A phenylalanine on a β-strand, within reach of a short hydrophobic helix, is the landmark of this site on an RNA-binding protein from a Thermoplasmata archaeon. The binder is an 83-residue miniprotein. All structures here are computed rather than measured, so read every effect on binding as a prediction.

Target sequence: MATGPAHVLEQALHQRVSLVLKDGRTISGELLGMDEHLNLVLDHSEETTAERTRRLGRLIVRGSSITSLFAPGGMPAKAP

Starting binder: HVRLLRIERLRFVAPSGTEGEVEAKFLEVNGKPVVELDLPPKVRKVFSEPGPVAIRFTDDDGRERYLFIWKAEDSVIVSYNEN

This is the structural model for those sequences.
């Protein structure tokens, strides 16, 4: 198993992530999997623009197409 | 429509396993959360490695979040969906 960023991203499996592609599109979706090249499989994917949200369903995103990715924590609430 | 929320030093890990800290400004742009990373030359070299650099931070709600950055230049500005 890869160490470092891939290991961290693996912790976001089955959680919704948000990413920005190099062409500027913003895609969100549930992270279903990744390979050793960090190509990602997303489900229930949506593309969001200033004008609207477009549903894309299941999507494969090549790692080389990604500028950034946010993985919001899906952790259970434990009151601070 | 740009508001500075806070500045933090965040820990990162690069694909090579290199670890360090990066200065991040948390901003609000048109009501949306944005993170601006300051990449001085030493840090930028790490962020230019093949593959993403992972950065962990805690948002205002106390939730742990992860930011992954592929190939960066002098600075990186990233917006993300909050909520």
């Amino acid at each position: 198993m890869a160490t470092g960023p891939a290991h961290v991203l693996e912790q976001a499996l089955h959680q919704r992530v948000s990413l920005v592609l190099k062409d500027g599109r913003t895609i969100s979706g549930e992270l279903l999997g990744m390979d050793e090249h960090l190509n990602l499989v997303l489900d229930h994917s949506e593309e969001t623009t200033a004008e609207r949200t477009r549903r894309l369903g299941r999507l494969i995103v090549r790692g080389s197409s990604i500028t950034s990715l946010f993985a919001p924590g899906g952790m259970p609430a434990k009151a601070p | 429509h740009v508001r500075l929320l806070r500045i933090e030093r965040l820990r990162f890990v690069a694909p090579s396993g290199t670890e360090g800290e990066v200065e991040a400004k948390f901003l609000e742009v048109n009501g949306k959360p944005v993170v601006e990373l300051d990449l001085p030359p030493k840090v930028r070299k790490v962020f230019s490695e093949p593959g993403p650099v992972a950065i962990r931070f805690t948002d205002d709600d106390g939730r742990e979040r992860y930011l992954f950055i592929w190939k960066a230049e002098d600075s990186v500005i990233v917006s993300y969906n909050e909520n």

The binder lays a strand alongside the target's, with Glu64, Tyr66, Phe68 and Trp70 making backbone hydrogen bonds to target Gly73, Ala71, Leu69 and Thr67, respectively. Binder Phe68 also reaches Pro5, Val8 and Leu9 on the target helix. The landmark, target Phe70, meets binder Phe57, Leu67, Val78 and Tyr80.

Each step makes substitutions in the working design, the best binder so far, which stays in place unless a variant beats it.

## Step 1: Positions 52, 68 and 70

What does P52R/F68I/W70Y do to the starting binder?

Prediction: The modelled interaction gets much weaker. Binder Pro52 had rested against target Leu38, Phe68 against the helix, and Trp70 along the strand from Ile66 to Leu69. The variant has no reliable placement. Shrinking both aromatics while putting a charge beside a leucine plausibly undermines the hydrophobic fit.

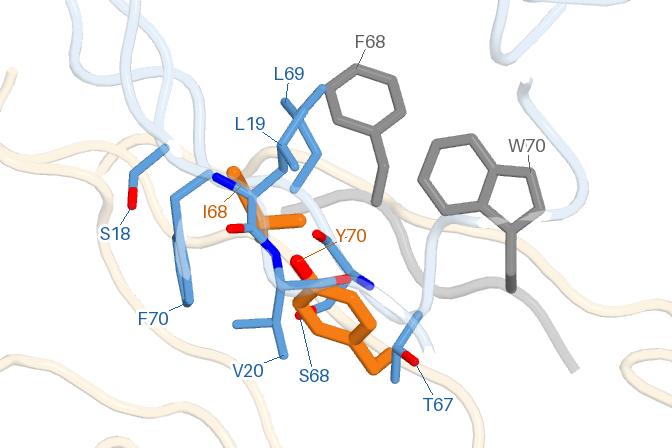
F68I/W70Y overlaid on the earlier pose near target Thr67 to Phe70, with old side chains gray, new ones orange and target residues blue. Throughout, dashed lines are the polar contacts of just the one model drawn; some don't hold up in repeat predictions, and the text doesn't count them.

## Step 2: Positions 13 and 65

How does V13L/R65Q fare?

Prediction: The modelled interaction gets stronger, and this becomes the working design. Binder Leu13 covers target Gly4 and Pro5, as valine did, while Gln65 grazes Ala71 to Gly73, as arginine did. Leucine's longer reach may suit the start of the helix, but the partners are unchanged and neither substitution is tested alone.

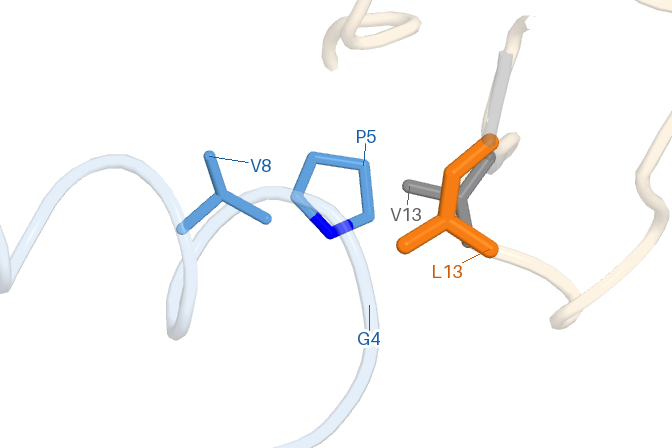
V13L beside target Gly4, Pro5 and Val8.

## Step 3: Positions 7 and 35

What comes of exchanging similar side chains in I7V/V35I?

Prediction: The modelled interaction stays about the same, and neither substitution is kept. Binder position 7 is off the interface, and position 35 touches target Phe70 as either valine or isoleucine. The ring seems to accept both branched hydrocarbons.

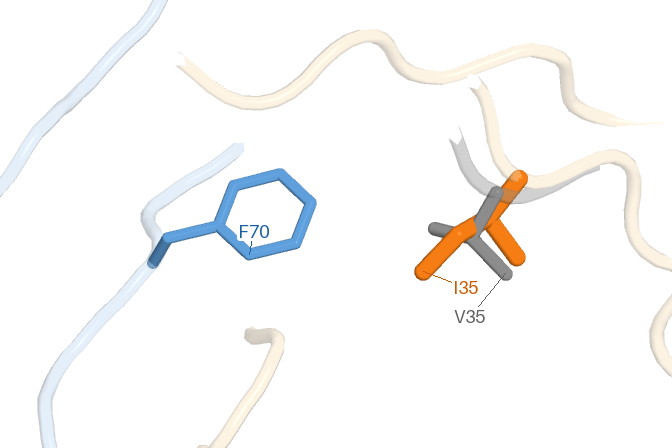
V35I next to target Phe70.

## Step 4: Positions 65, 67 and 68

What happens with Q65N/L67I/F68I, all on the pairing strand?

Prediction: A much weaker modelled interaction, with no dependable pose. Binder Gln65 was peripheral, but Leu67 met target Phe70 and Phe68 bridged helix and strand. Isoleucine generally suits strands, so the trouble may be shape: it branches near the backbone and lacks phenylalanine's broad face.

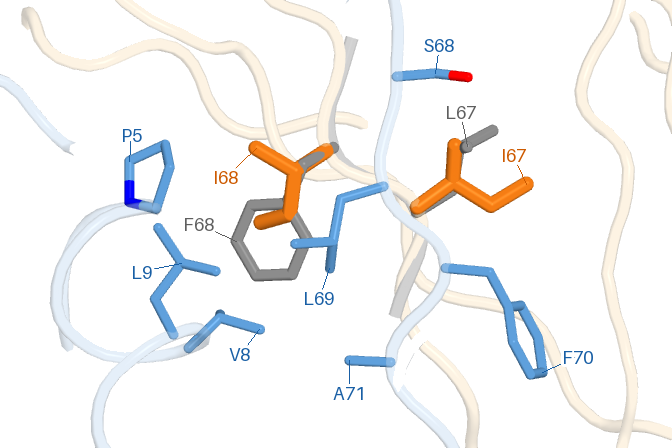
F68I/L67I near target Pro5, Val8, Leu9 and Phe70.

## Step 5: Positions 53 and 80

What is the effect of the larger side chains in V53Y/Y80W?

Prediction: The modelled interaction weakens. Binder Tyr53 only brushes target Pro5, like the valine before it, and Trp80 takes over tyrosine's contact with Phe70. The added bulk finds no new partner, and binder Pro15 loses its hold on Pro5.

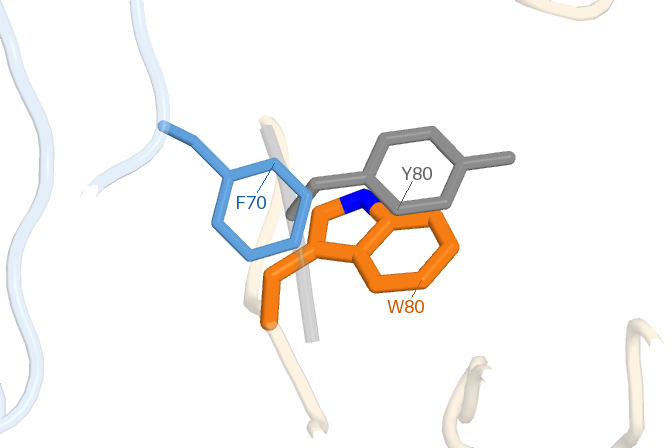
Y80W beside target Phe70.

## Step 6: Positions 13, 69 and 80

Where does L13P/I69V/Y80W lead?

Prediction: To a much weaker modelled interaction and no trustworthy pose. Binder Leu13 had covered target Gly4 and Pro5, Ile69 had skimmed Thr67 and Ser68, and Tyr80 had met Phe70. Proline is a likely culprit, since it lacks the backbone NH that strands use for pairing.

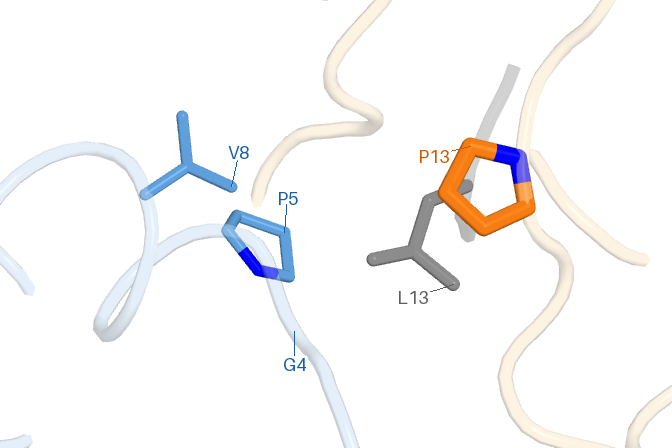
L13P near target Gly4, Pro5 and Val8.

## Step 7: Positions 13, 14 and 70

How does the binder respond to L13I/A14V/W70M?

Prediction: The modelled interaction becomes much weaker. Binder Ile13 keeps target Gly4 but loses Pro5, which position 14 still only grazes. Met70 preserves the backbone bond to target Thr67 but gives up Ser68. A flexible chain may be a poor replacement for tryptophan's wide, flat surface.

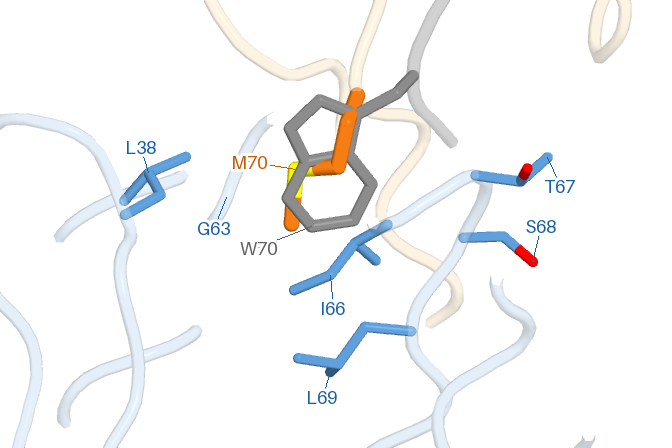
W70M among target Leu38, Gly63 and Ile66 to Leu69.

## Step 8: Positions 23, 35 and 79

What does E23P/V35I/S79A bring?

Prediction: A stronger modelled interaction, and all three substitutions join the working design. Binder Ala79 settles against target Phe70, which serine had only skimmed, while Ile35 and Tyr80 ease away from it. Binder Asn81 now reaches that ring too, and Glu82 meets target Thr26. Dropping the serine hydroxyl may favor this arrangement, though Pro23, away from the interface, could contribute indirectly.

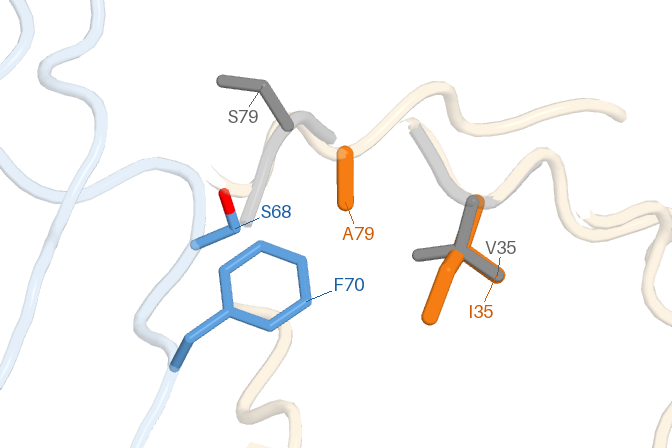
S79A/V35I near target Ser68 and Phe70, with the old binder overlaid on the new pose.

## Step 9: Positions 66 and 81

What changes with Y66W/N81D?

Prediction: The modelled interaction gets weaker. Binder Trp66 retains target Val8 and the backbone bond to Ala71, but loses Gly73. Asp81 leaves target Phe70, perhaps because a carboxylate prefers water to an aromatic face. Binder Val78 and Tyr80 return to the ring in place of Ala79, and Glu82 leaves target Thr26.

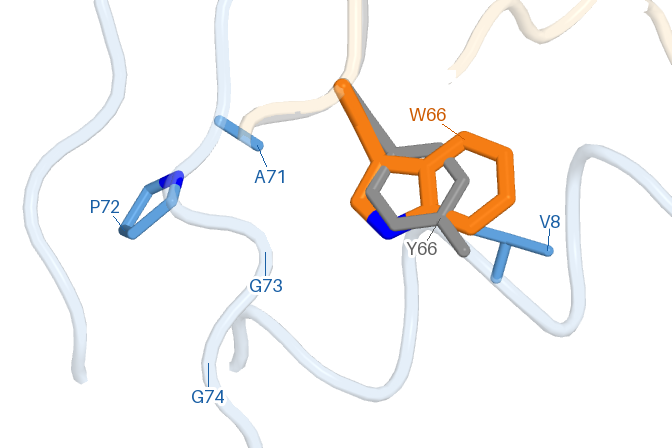
Y66W beside target Val8 and Ala71 to Gly74.

## Step 10: Positions 55, 61 and 82

Does I55V/D61N/E82N make a difference?

Prediction: Yes, the modelled interaction is weaker. Binder positions 55 and 61 lie off the interface before and after. Asn82, shorter than glutamate and uncharged, no longer reaches target Thr26. Binder Val78 and Tyr80 also replace Ala79 and Asn81 against target Phe70.

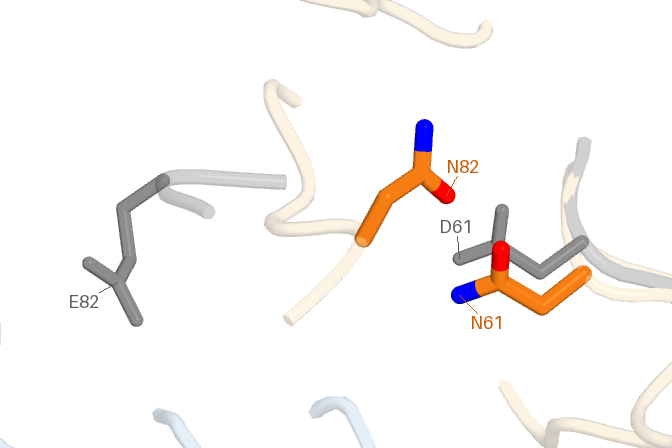
E82N/D61N, with the old binder overlaid on the new pose and no target residue near enough to draw.

## Step 11: Positions 52, 67 and 80

How do the hydrophobic replacements P52M/L67I/Y80I perform?

Prediction: They leave the modelled interaction much weaker, with no convincing pose. Binder Pro52 had touched target Leu38, Leu67 had met Phe70, and Tyr80 had lightly touched Val20 and Phe70. Being hydrophobic is apparently not enough, and proline's rigidity or leucine's shape may matter.

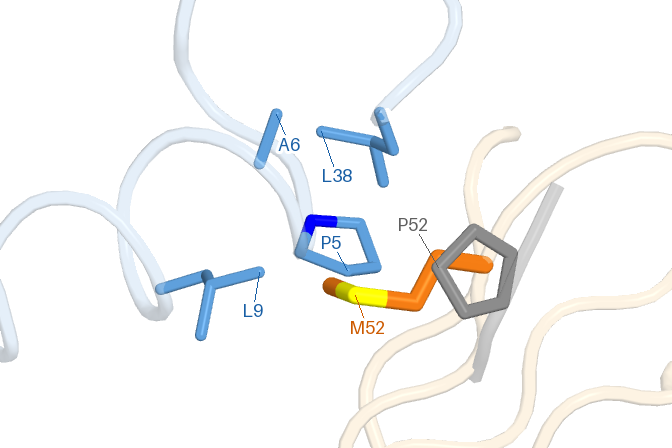
P52M overlaid on the earlier pose near target Pro5, Leu9 and Leu38.

## Step 12: Positions 13, 23 and 65

What if L13V/P23E/Q65R restores three starting residues?

Prediction: The modelled interaction weakens. Binder Val13 only skims target Gly4 and Pro5, Arg65 remains peripheral, and Glu23 stays off the interface. Binder Ala79 and Asn81 lose target Phe70, and Glu82 loses Thr26. Since Ala79 and Ile35 remain, they seem insufficient by themselves to hold the arrangement from step 8.

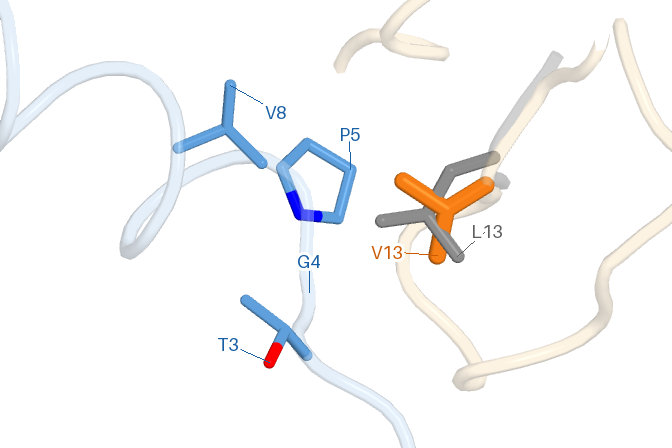
L13V near target Thr3, Gly4, Pro5 and Val8.

## Step 13: Positions 55, 56 and 77

What about I55V/R56K/I77T, none of which has a lasting contact with the target?

Prediction: The modelled interaction gets much weaker. The new side chains stay off the interface too, so direct contacts do not explain it. Binder Ala79 loses target Phe70 and Glu82 loses Thr26, hinting that the substitutions disturb the sheet supporting them.

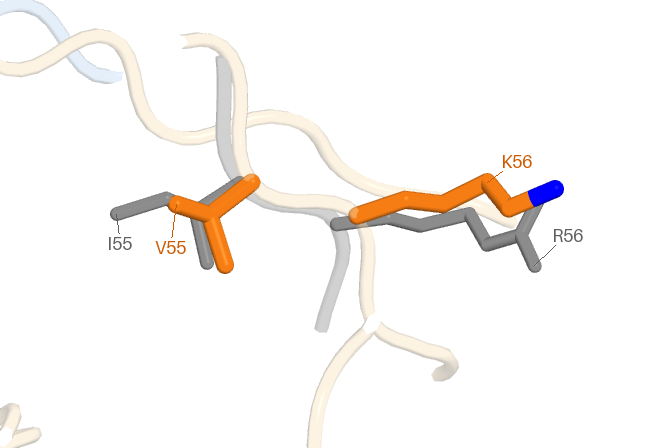
I55V/R56K, with no target residue close enough to draw.

## Step 14: Positions 53, 66 and 68

What is the outcome of V53I/Y66W/F68L?

Prediction: A much weaker modelled interaction. Binder position 53 still just brushes target Pro5. Trp66 trades Gly73 for Met75 and a hydrogen bond to the Gly74 backbone. Leu68 keeps its backbone bond but no longer nestles against target Pro5 or Leu69, and binder Leu13 loses Pro5 too. Leucine may be too small to span helix and strand.

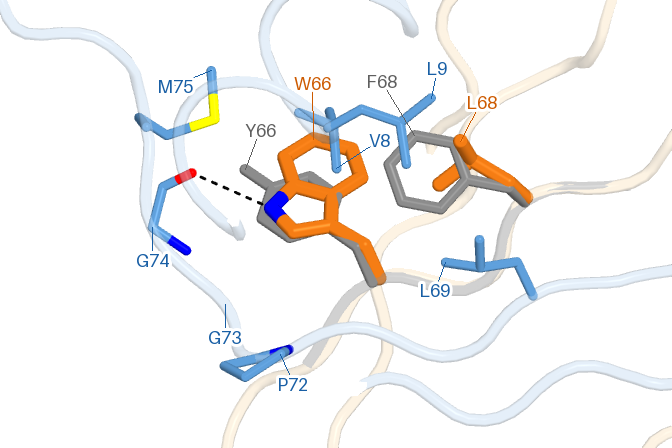
F68L/Y66W near target Val8, Leu9, Leu69, Gly74 and Met75.

## Step 15: Positions 67, 69 and 80

How does L67Q/I69A/Y80R turn out?

Prediction: The modelled interaction is much weaker, and the binder's placement is uncertain. Glutamine and arginine bring polar groups to where binder Leu67 and Tyr80 bordered target Phe70, probably a poor match for the ring. Ala69 removes bulk that had grazed target Thr67 and Ser68.

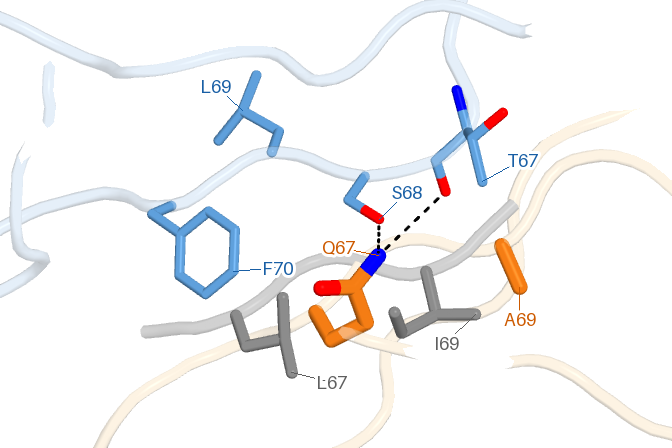
L67Q/I69A along target Thr67 to Phe70.

## Step 16: Positions 71 and 82

What follows from replacing two charges with amides in K71Q/E82N?

Prediction: The modelled interaction gets weaker. Binder Gln71 gains only a glancing touch on target Lys22, while Asn82 loses Thr26 and Ala79 slips off Phe70. The echo of step 10 suggests that glutamate's length or charge is useful here, although E82N is never tested alone.

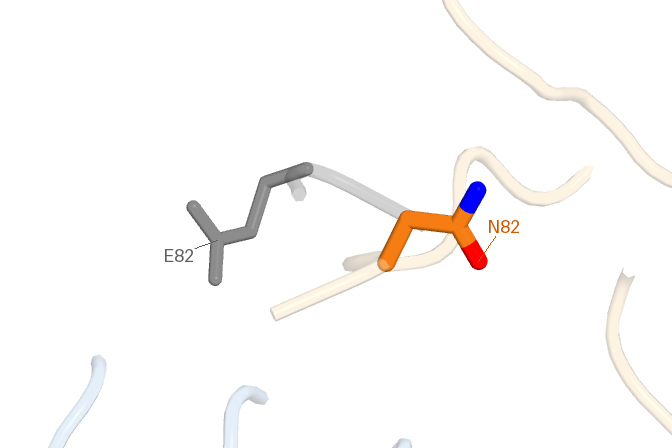
E82N, with the old binder overlaid on the new pose and no target residue within drawing range.

## Step 17: Positions 15, 68 and 69

What does P15V/F68Y/I69L do?

Prediction: It makes the modelled interaction much weaker. Binder positions 15 and 69 keep their partners. Tyr68 gains a hydrogen bond to the backbone of target Leu9 but loses Val8. The pose shifts, taking binder Leu13 off target Pro5, and Ala79 and Asn81 off Phe70. Accommodating a hydroxyl in this hydrophobic spot may cost more than the bond returns.

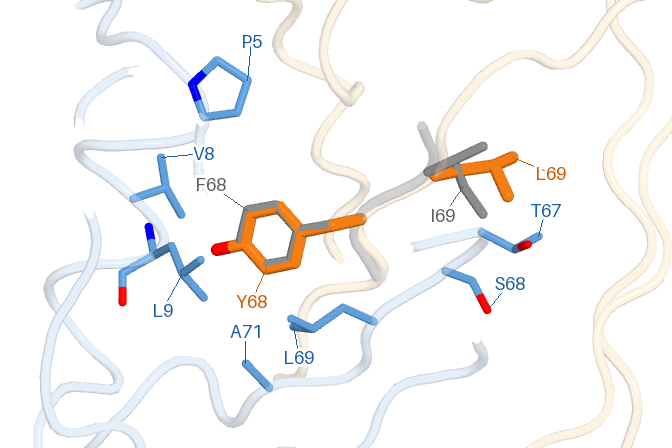
F68Y/I69L near target Pro5, Val8, Leu9 and Thr67 to Leu69.

## Step 18: Positions 14, 15 and 57

How does A14L/P15I/F57M compare?

Prediction: Its modelled interaction is much weaker, and no reliable pose emerges. Binder Ala14 and Pro15 had bordered target Pro5, and Phe57 had met Phe70. Larger side chains could crowd the helix, while methionine gives up an aromatic pairing.

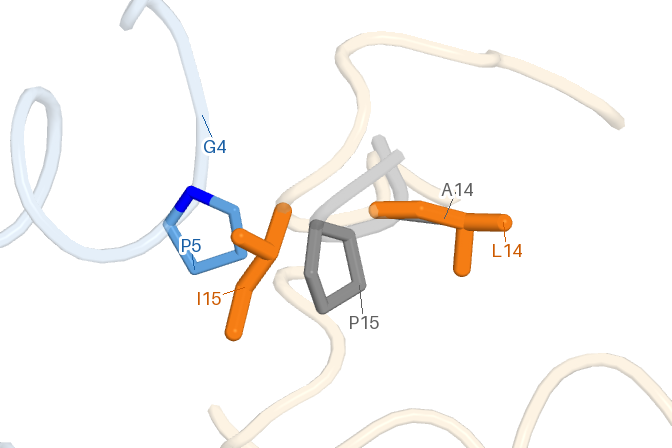
P15I/A14L beside target Gly4 and Pro5.

## Step 19: Positions 57, 70 and 81

What results from F57Y/W70Y/N81L?

Prediction: The modelled interaction becomes much weaker. Binder Tyr57 and Leu81 still meet target Phe70, but Glu82 loses Thr26. Tyr70 keeps the backbone bond to target Thr67 and gains Gly63 while losing Ser68 and Leu69. As with methionine, the smaller side chain seems to cover the strand less well.

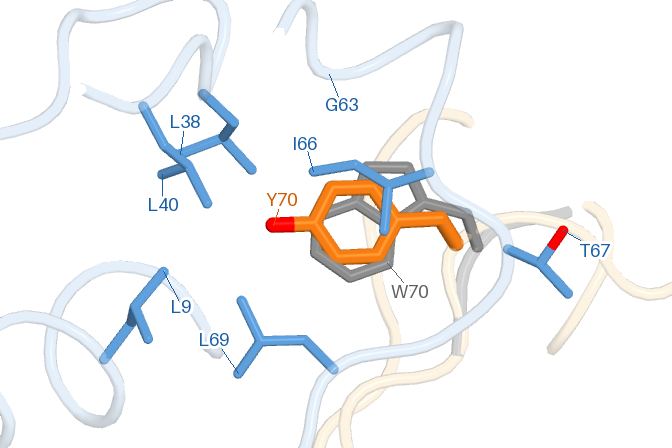
W70Y near target Gly63, Ile66, Thr67 and Leu69.

## What this target wants

The best design is the one from step 8, carrying V13L/E23P/V35I/R65Q/S79A. Its modelled interaction is much stronger than the starting binder's, and its interface is confidently predicted.

Final binder: HVRLLRIERLRFLAPSGTEGEVPAKFLEVNGKPVIELDLPPKVRKVFSEPGPVAIRFTDDDGREQYLFIWKAEDSVIVAYNEN

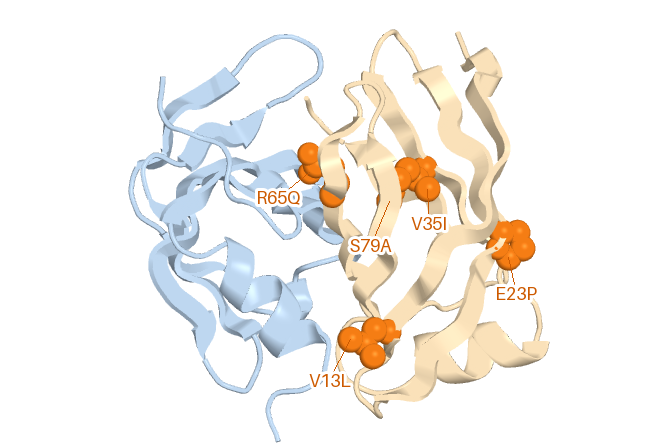
The final complex, with the target pale blue, the binder pale orange and side chains that differ from the start as orange spheres.

Because substitutions always came in groups, preferences at single positions are inferences. The predictions favor a strand paired through binder positions 64, 66, 68 and 70. They favor Tyr66 beside target Val8 and Gly73, the nonpolar ring of Phe68 between helix and strand, and the broad face of Trp70 along target Ile66 to Leu69.

Around target Phe70, they favor binder Phe57 and Leu67, joined by small Ala79 and neutral Asn81, with Glu82 reaching target Thr26. Binder Leu13 and Pro15 give target Pro5 a hydrophobic cover, and Pro52 does the same for Leu38.

The predictions argue against shrinking the binder's aromatics at 68 and 70, adding a hydroxyl at 68, enlarging Tyr66 or Tyr80, putting proline at 13, or bringing new charges beside target Phe70. They also favor keeping the supporting sheet intact, since even mild substitutions off the interface can weaken the modelled interaction.